Fitting a nanobody to the strands of a BON domain

A flat protein surface poses an awkward chemical problem. With no deep pocket to fill, a binder must cover exposed greasy side chains while finding partners for the polar groups it strips of water. The site here, on a BON domain-containing protein from an Armatimonadota bacterium, is mostly beta strand, with a phenylalanine, a valine and an isoleucine among threonines, asparagines and charged residues.

The target sequence: MHKLRDKAITDIVRSRLSEDQDTSGQTIDVTVTEGDLFLVGWCDSTDQKISAVRIAKGAHGVRTVINNIRVRPAPRQSI

The starting nanobody: QVQLQESGGGLVQAGGSLRLSCAASGNPEVMALMGWYRQAPGKEREFVAAITWDGSAAYADSVKGRFTISRDNAKNTVYLQMNSLKPEDTAVYYCASIILKYWGQGTQVTVSS

In silico complex, binder last:
């Protein structure tokens, strides 16, 4: 309902993503609308995606976390 | 001005299909993150599906495997294909520009048993 609450959730989650070792170097953006939190962007591994979702779910006031994050393909390596 | 115009709602028997459309206009960023919400009588509006500009889609657990969100960037239009409809899918469905926080007027979907 309140745009100020959505903004506060956005700011908190963006700050936590920037501080966490798994997510701090990734191109992940956050949008919050009516308590629903949208994660958008790219990360390098499924573990980093899982960490981003866990951080988002831990924020007070989040109703739903919607995960639109894509995982970058691993660089191809010949052995 | 941002405008979102839904269409394609109606009455359908359980097990049937409907395709909703949402034409968007009025702002270059209107289509950046588009979605569908729904509201049944006496309930809060709930998330159904969302799609990014690059085609990444996400769904509520209750609709996964039955609903498909898609987009046509040339037409500034987002679609919701709803298959295997159930009476509990009965609701007013709203198109949303999630970044800009705009909703359409809604289109009624009624699924009879």
């Amino acid at each position: 309902m309140h745009k100020l609450r959505d903004k506060a959730i956005t700011d908190i989650v963006r700050s936590r993503l920037s501080e966490d070792q798994d997510t701090s170097g990734q191109t992940i953006d956050v949008t919050v609308t009516e308590g629903d939190l949208f994660l958008v962007g790219w990360c390098d591994s499924t573990d980093q995606k899982i960490s981003a979702v866990r951080i988002a779910k831990g924020a007070h006031g989040v109703r739903t976390v919607i995960n639109n994050i894509r995982v970058r393909p691993a660089p191809r390596q010949s052995i | 001005q941002v405008q979102l115009q839904e269409s394609g709602g109606g009455l359908v028997q359980a097990g049937g299909s409907l395709r909703l459309s949402c034409a968007a206009s009025g702002n270059p960023e209107v289509m950046a993150l588009m979605g569908w919400y729904r509201q049944a009588p006496g309930k809060e509006r709930e998330f159904v599906a969302a799609i990014t500009w690059d085609g990444s889609a996400a769904y509520a657990d209750s609709v996964k495997g039955r609903f498909t969100i898609s987009r046509d960037n040339a037409k500034n239009t987002v679609y919701l294909q709803m298959n295997s409809l159930k009476p509990e899918d009965t609701a007013v469905y709203y198109c949303a520009s999630i970044i800009l926080k705009y909703w359409g007027q809604g289109t009624q979907v009624t699924v009879s048993s």

Residues are numbered sequentially along each chain, without an antibody numbering scheme. Nothing here was tested at the bench: all structures and effects on binding are a model's predictions.

At the outset, the nanobody's Leu33, Phe47, Ala50 and Ile98 gather around the target's Phe38. Its CDR2 loop reaches the target's Asn68 and Arg70, CDR3 lies along target residues 31 to 33, and the framework supplies salt bridges. A script picks the substitutions, all in the nanobody, and each variant is compared with the working design, the best so far.

A50D + D54N, both in CDR2, is predicted to impair binding severely and is dropped. Ala50 originally rests against the target's Phe38, and the backbone of Asp54 hydrogen-bonds to the target's Arg70. The variant has no reliable pose, but pressing a carboxylate against an aromatic face is a plausible cost.

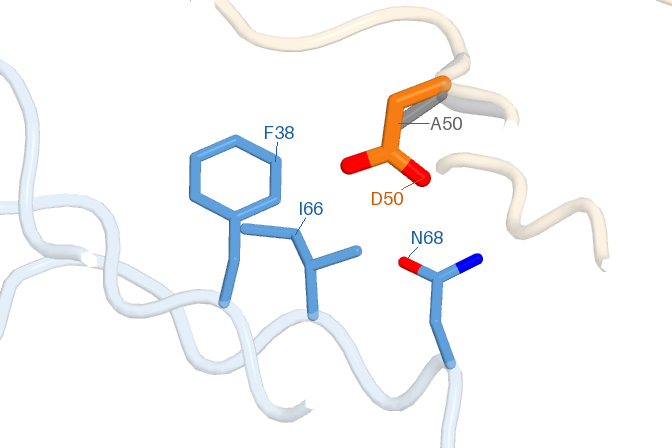
A50D laid onto the earlier design's pose near Phe38, Ile66 and Asn68, with the old side chain gray, the new one orange and target residues blue. The close-ups each come from a single predicted structure, whose polar contacts are dashed; the text follows the consensus of the predictions, so the two can differ.

With E29R + A58S + I98L, the modelled interaction gets stronger, and this becomes the working design. In CDR2, Ala58 only grazes the target, whereas the small hydroxyl of Ser58 hydrogen-bonds to its Asn68 and the backbone of its Asn67. In CDR3, Leu98 keeps Ile98's contact with the target's Phe38 and trades a backbone hydrogen bond to Thr33 for packing. CDR1 position 29 makes no lasting contact either way, and the nanobody's Asp54 and Ser56 each lose a hydrogen bond. Ser58 and Leu98 are the likelier contributors, though neither is isolated.

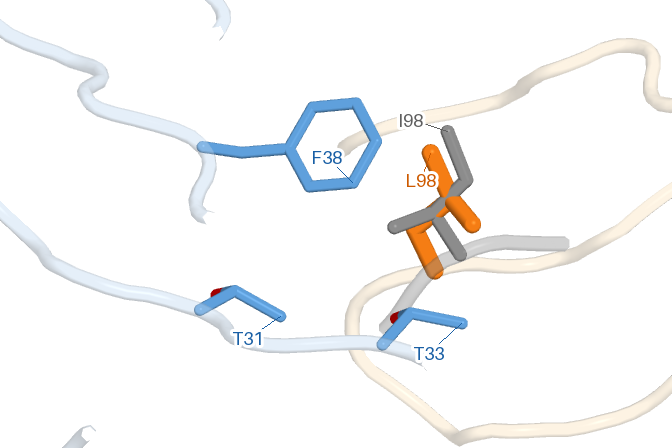
I98L beside the target's Thr31, Thr33 and Phe38.

A57P + I99V is predicted to improve binding, and both substitutions are carried forward. The contacts do not explain why: CDR2 position 57 just brushes the target's Asn68 before and after, and Val99 in CDR3 touches the target's Thr31 less than isoleucine does. Proline may stiffen the loop. In this working design, Asp54 forms a salt bridge with the target's Arg70, and Ser58 retains its bond to Asn68.

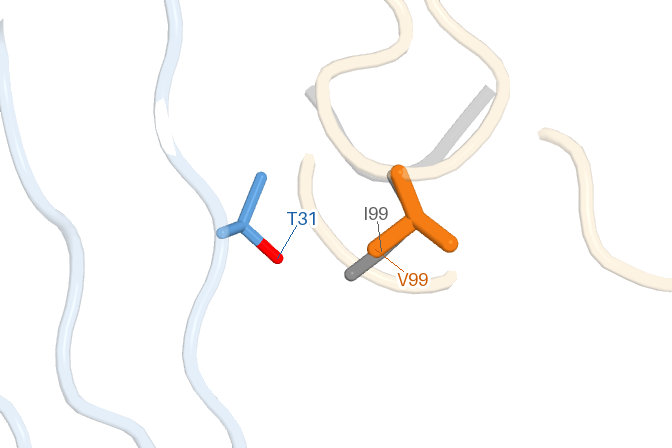
I99V next to the target's Thr31.

L33A + L98F + K101S makes the modelled interaction far weaker, so it is set aside. In the working design, Leu33 of CDR1 covers the target's Phe38 and Val40, Leu98 covers Thr33 and Phe38, and Lys101 hydrogen-bonds to the backbone of Val32. No dependable pose emerges, perhaps because both leucines around the ring change at once.

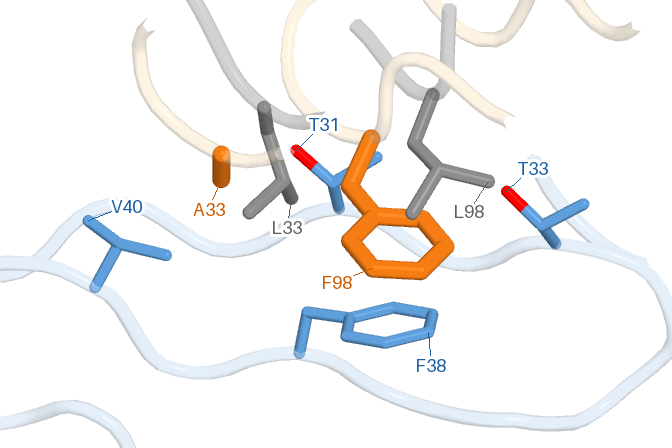
L98F and L33A with the target's Thr31, Thr33, Phe38 and Val40.

S58A + L98F is predicted to impair binding sharply and is not kept. Phe98 still meets the target's Phe38, with a backbone hydrogen bond replacing the packing on Thr33. Ala58 has no hydroxyl to offer the target's Asn68. That loss or the bulkier ring could be responsible, and new contacts from the nanobody's Ser56 and Trp103 do not compensate.

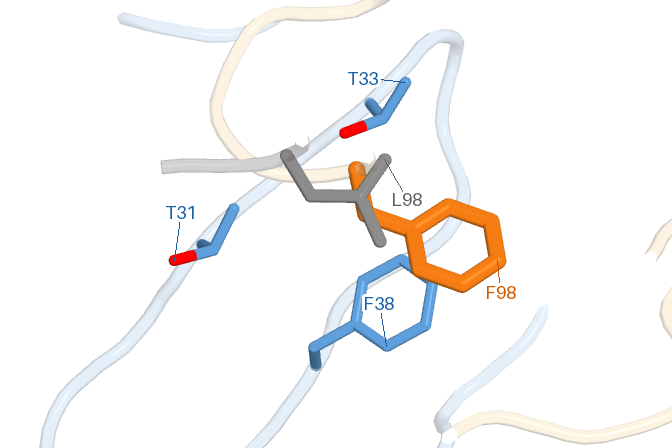
L98F near the target's Thr31, Thr33 and Phe38.

For S56P + P57Q + K101R, the modelled interaction gets weaker, and the working design stands. Pro56 packs against the target's Asn68 and Arg70 and adds a backbone hydrogen bond, where serine hardly makes contact. Gln57 stays peripheral, and Arg101 preserves lysine's bond to the target's Val32 backbone. With contacts mostly gained, the cause is unclear; moving the proline may strain CDR2.

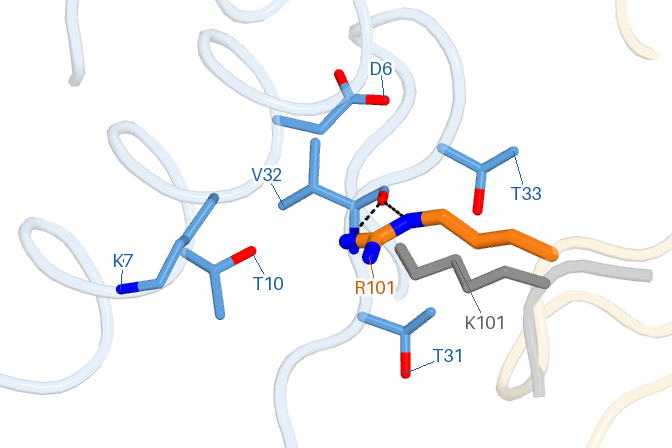
K101R among the target's Asp6, Lys7, Thr10, Thr31, Val32 and Thr33.

L98M + V99Y leaves predicted binding essentially unchanged and is not adopted. Flexible Met98 stays on the target's Phe38, giving up packing on Thr33 and making a backbone hydrogen bond to Thr31. The larger Tyr99 reaches the target's Asp29 and Thr31. Meanwhile the nanobody's Leu33 and Ala50 leave Phe38, and its Thr52 leaves Val40, so gains at the edge may offset losses in the middle.

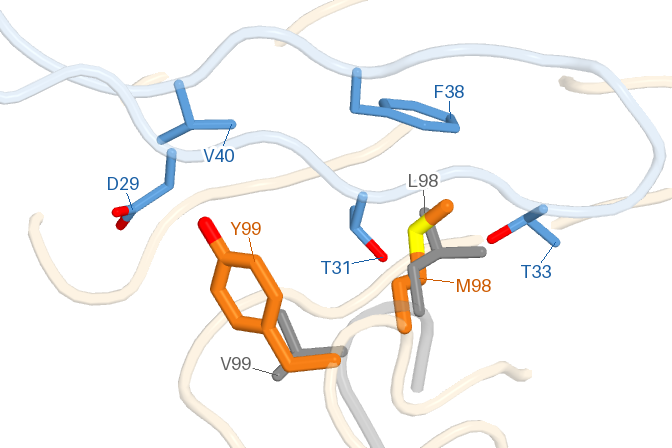
L98M and V99Y with the target's Asp29, Thr31, Thr33, Phe38 and Val40.

S56I + S58V is predicted to impair binding, and both serines stay. Ile56 gains packing on the target's Arg70 and a backbone hydrogen bond to Asn68. Val58 lies against the target's Ile66 and Asn68 but cannot reproduce serine's hydrogen bond. Greasy contact seems a poor exchange for a polar partner beside that amide.

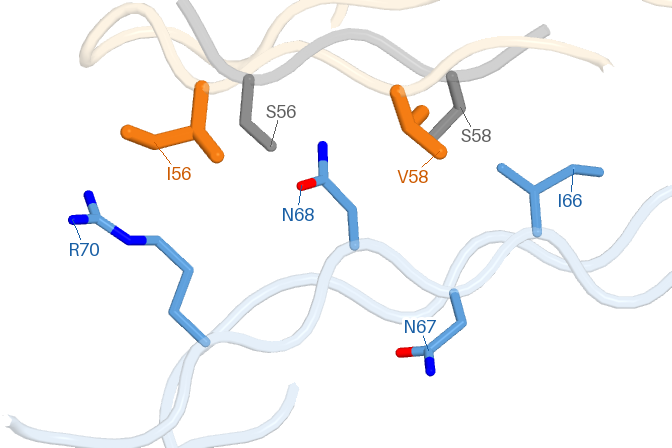
S58V and S56I along the target's Ile66, Asn67, Asn68 and Arg70.

Under L33N + A50M + D54V, the modelled interaction weakens greatly, and the variant is discarded. Polar Asn33 loses leucine's hold on the target's Phe38 and scarcely reaches Val40. Met50 keeps Phe38 and extends to Asn68, while Val54 cannot form the salt bridge with the target's Arg70. Both the lost hydrophobic cover and the lost charge pair could matter.

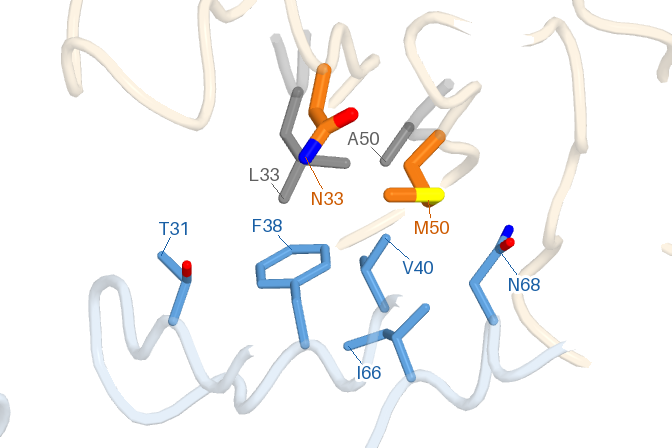
A50M and L33N facing the target's Thr31, Phe38, Val40, Ile66 and Asn68.

A50G + S56N + L98D is predicted to impair binding heavily and goes no further. The model cannot place it with confidence. Ala50 and Leu98 both normally touch the target's Phe38; glycine removes one side chain and aspartate charges the other, probably mattering more than the change at the lightly engaged Ser56.

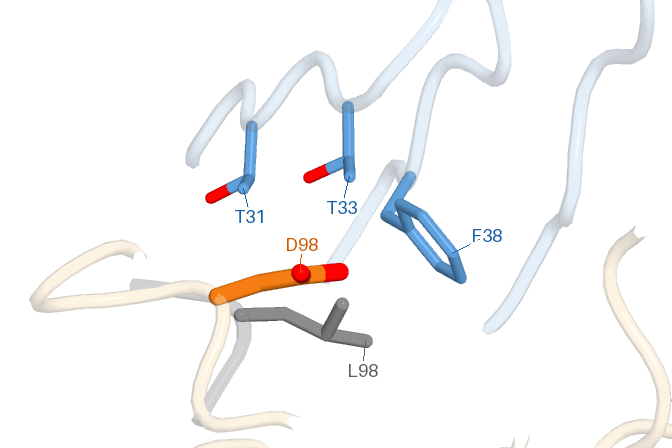
L98D laid onto the earlier design's pose by the target's Thr31, Thr33 and Phe38.

S58Q + L98I yields a much weaker modelled interaction and is rejected. Gln58 spreads over the target's residues 66 to 68 and bonds to the Asn67 backbone, but loses serine's bond to Asn68. Ile98 recovers its original contacts, without leucine's packing on the target's Thr33. Being polar may not be enough at position 58 if the side chain is too long.

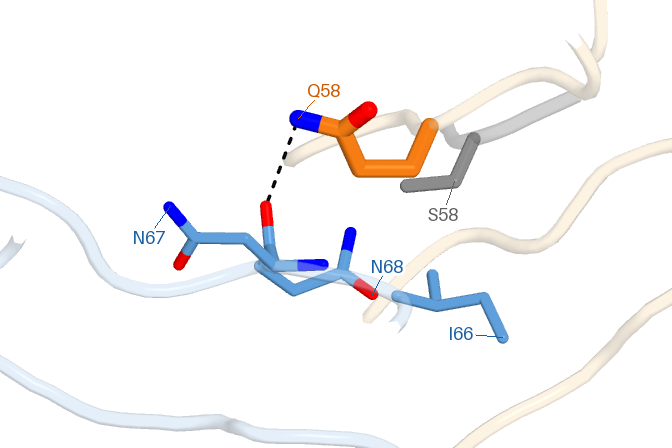
S58Q against the target's Ile66, Asn67 and Asn68.

With S56N + P57L + S58R, predicted binding falls steeply, so nothing is retained. Asn56 gains hydrogen bonds to the target's Asn68, and Leu57 remains marginal. Arg58 lies on the target's Ile66 and bonds to the Asn67 backbone instead of Asn68. Bonds from position 56 apparently cannot make up for replacing Ser58 and Pro57 together.

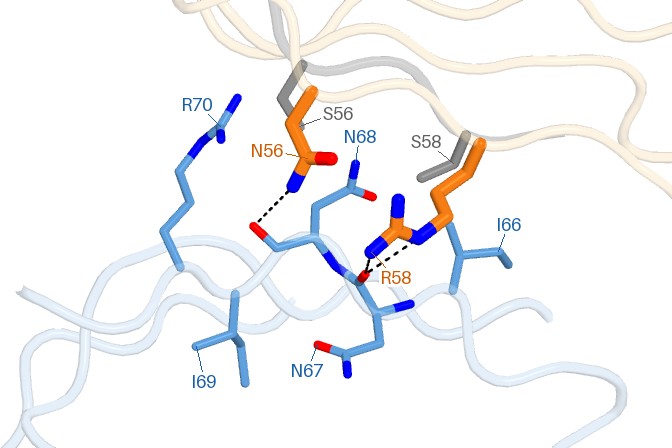
S58R and S56N beside the target's residues Ile66 through Arg70.

P57T + L98T is predicted to impair binding badly, leaving the working design in place. Thr57, like proline, only skims the target's Asn68. The shorter, more polar Thr98 keeps the target's Phe38 but loses Thr33, and the framework's Tyr37 loses its hydrogen bond to the target's Asp36. Thinner packing and a looser loop are both possible causes.

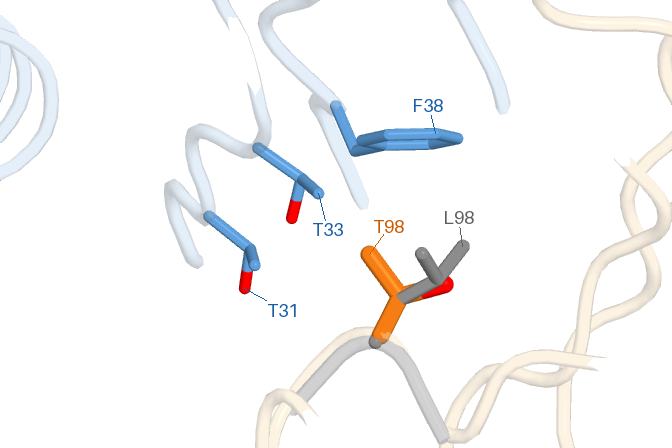
L98T with the target's Thr31, Thr33 and Phe38.

The modelled interaction gets weaker with D54G + V99L + K101R, which is not carried forward. Leu99 remains barely in reach of the target's Thr31, and Arg101 maintains the bond to its Val32 backbone. The clearest change is that Gly54 gives up the salt bridge to the target's Arg70, making that the leading suspect.

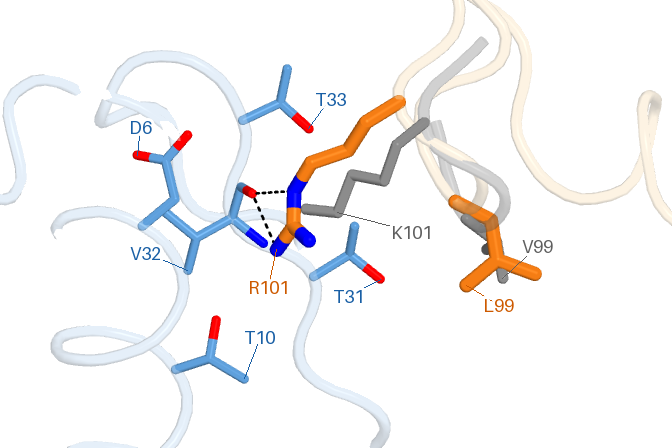
K101R and V99L near the target's Asp6, Thr10, Thr31, Val32 and Thr33.

L33Y + S56A + L98F is predicted to impair binding drastically and is dropped. Both new rings keep the leucines' packing partners, Tyr33 adds a hydrogen bond to the target's Asn68, and Ala56 touches its Arg70. Yet the nanobody's Ala50 loses Phe38 and its Thr52 loses Val40, suggesting that the larger side chains prop their neighbours off the surface.

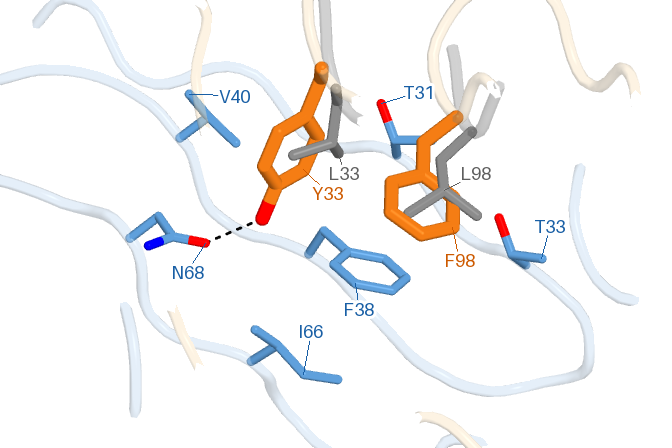
L33Y and L98F over the target's Thr31, Thr33, Phe38, Val40, Ile66 and Asn68.

For D54S + S56P, the modelled interaction is far weaker, and neither substitution is kept. Ser54 replaces the salt bridge to the target's Arg70 with hydrogen bonds, while Pro56 packs on that arginine and bonds to Asn68 through its backbone. Neutral bonds may be no match for the charge pair, though consecutive prolines could also distort the loop.

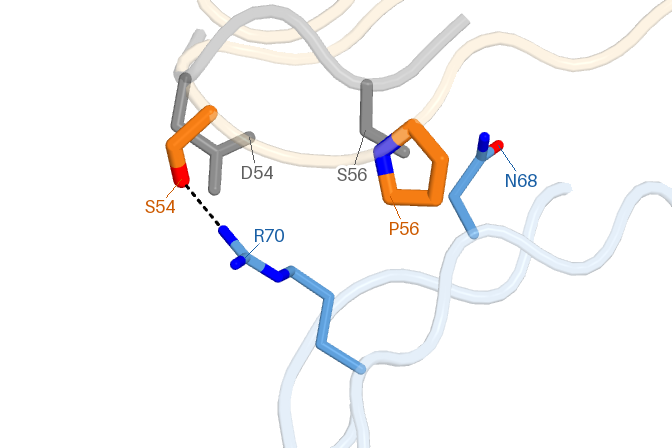
D54S and S56P by the target's Asn68 and Arg70.

T52R + P57M + L98M brings a large predicted loss of binding and is set aside, with no trustworthy pose. Thr52 in CDR2 normally sits against the target's Val40 and Asn68, where a long, charged arginine may not fit. Met98 was tolerated alongside Tyr99, which points tentatively to the CDR2 changes.

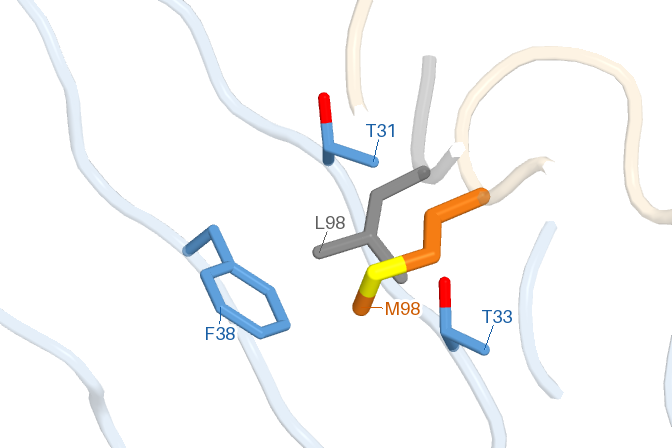
L98M next to the target's Thr31, Thr33 and Phe38.

T52N + D54V + L98G is predicted to impair binding profoundly and is discarded. Again there is no reliable pose. The substitutions alter the side chain on the target's Val40, remove the charge facing Arg70 and delete the one covering Thr33 and Phe38, so the blame cannot be divided.

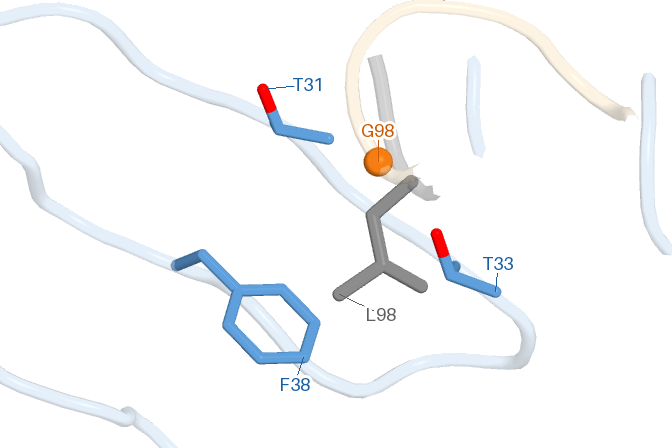
L98G laid onto the earlier design's pose near the target's Thr31, Thr33 and Phe38.

The best design overall carries E29R + A57P + A58S + I98L + I99V. It is predicted to bind far better than the start, although the modelled interface is only moderately certain.

Its sequence: QVQLQESGGGLVQAGGSLRLSCAASGNPRVMALMGWYRQAPGKEREFVAAITWDGSPSYADSVKGRFTISRDNAKNTVYLQMNSLKPEDTAVYYCASLVLKYWGQGTQVTVSS

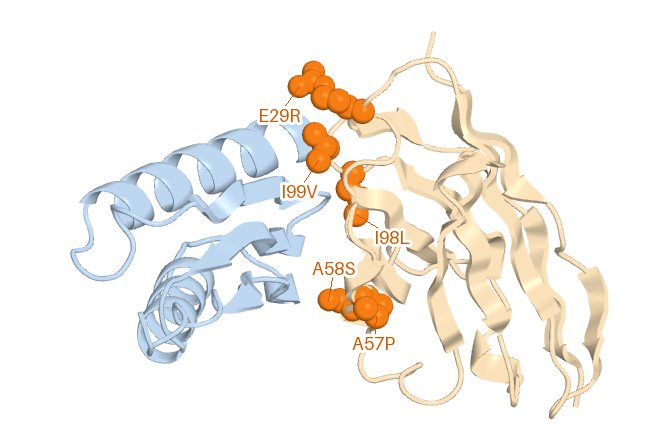
The final complex, with the target pale blue, the nanobody pale orange and side chains that differ from the start as orange spheres.

The predictions favor a close-fitting hydrophobic ring around the target's Phe38, built from the nanobody's Leu33, Phe47, Ala50 and Leu98, with compact Thr52 on the neighbouring Val40. In CDR2 they favor a small hydroxyl at 58 for the target's Asn68, a negative charge at 54 for its Arg70 and, for less clear reasons, proline at 57. The nanobody's Lys101 bonds to the target's Val32 backbone. The framework contacts, never varied, pair Tyr37, Glu44, Arg45 and Trp103 with the target's Asp36, Arg63, Glu34 and Thr33, respectively.

They disfavor charge, glycine or extra aromatic bulk around the target's Phe38, replacing the nanobody's Ser58 or Asp54, and chasing added contacts at position 56. Since every variant changes several residues, these preferences are inferred from patterns, and none is established singly.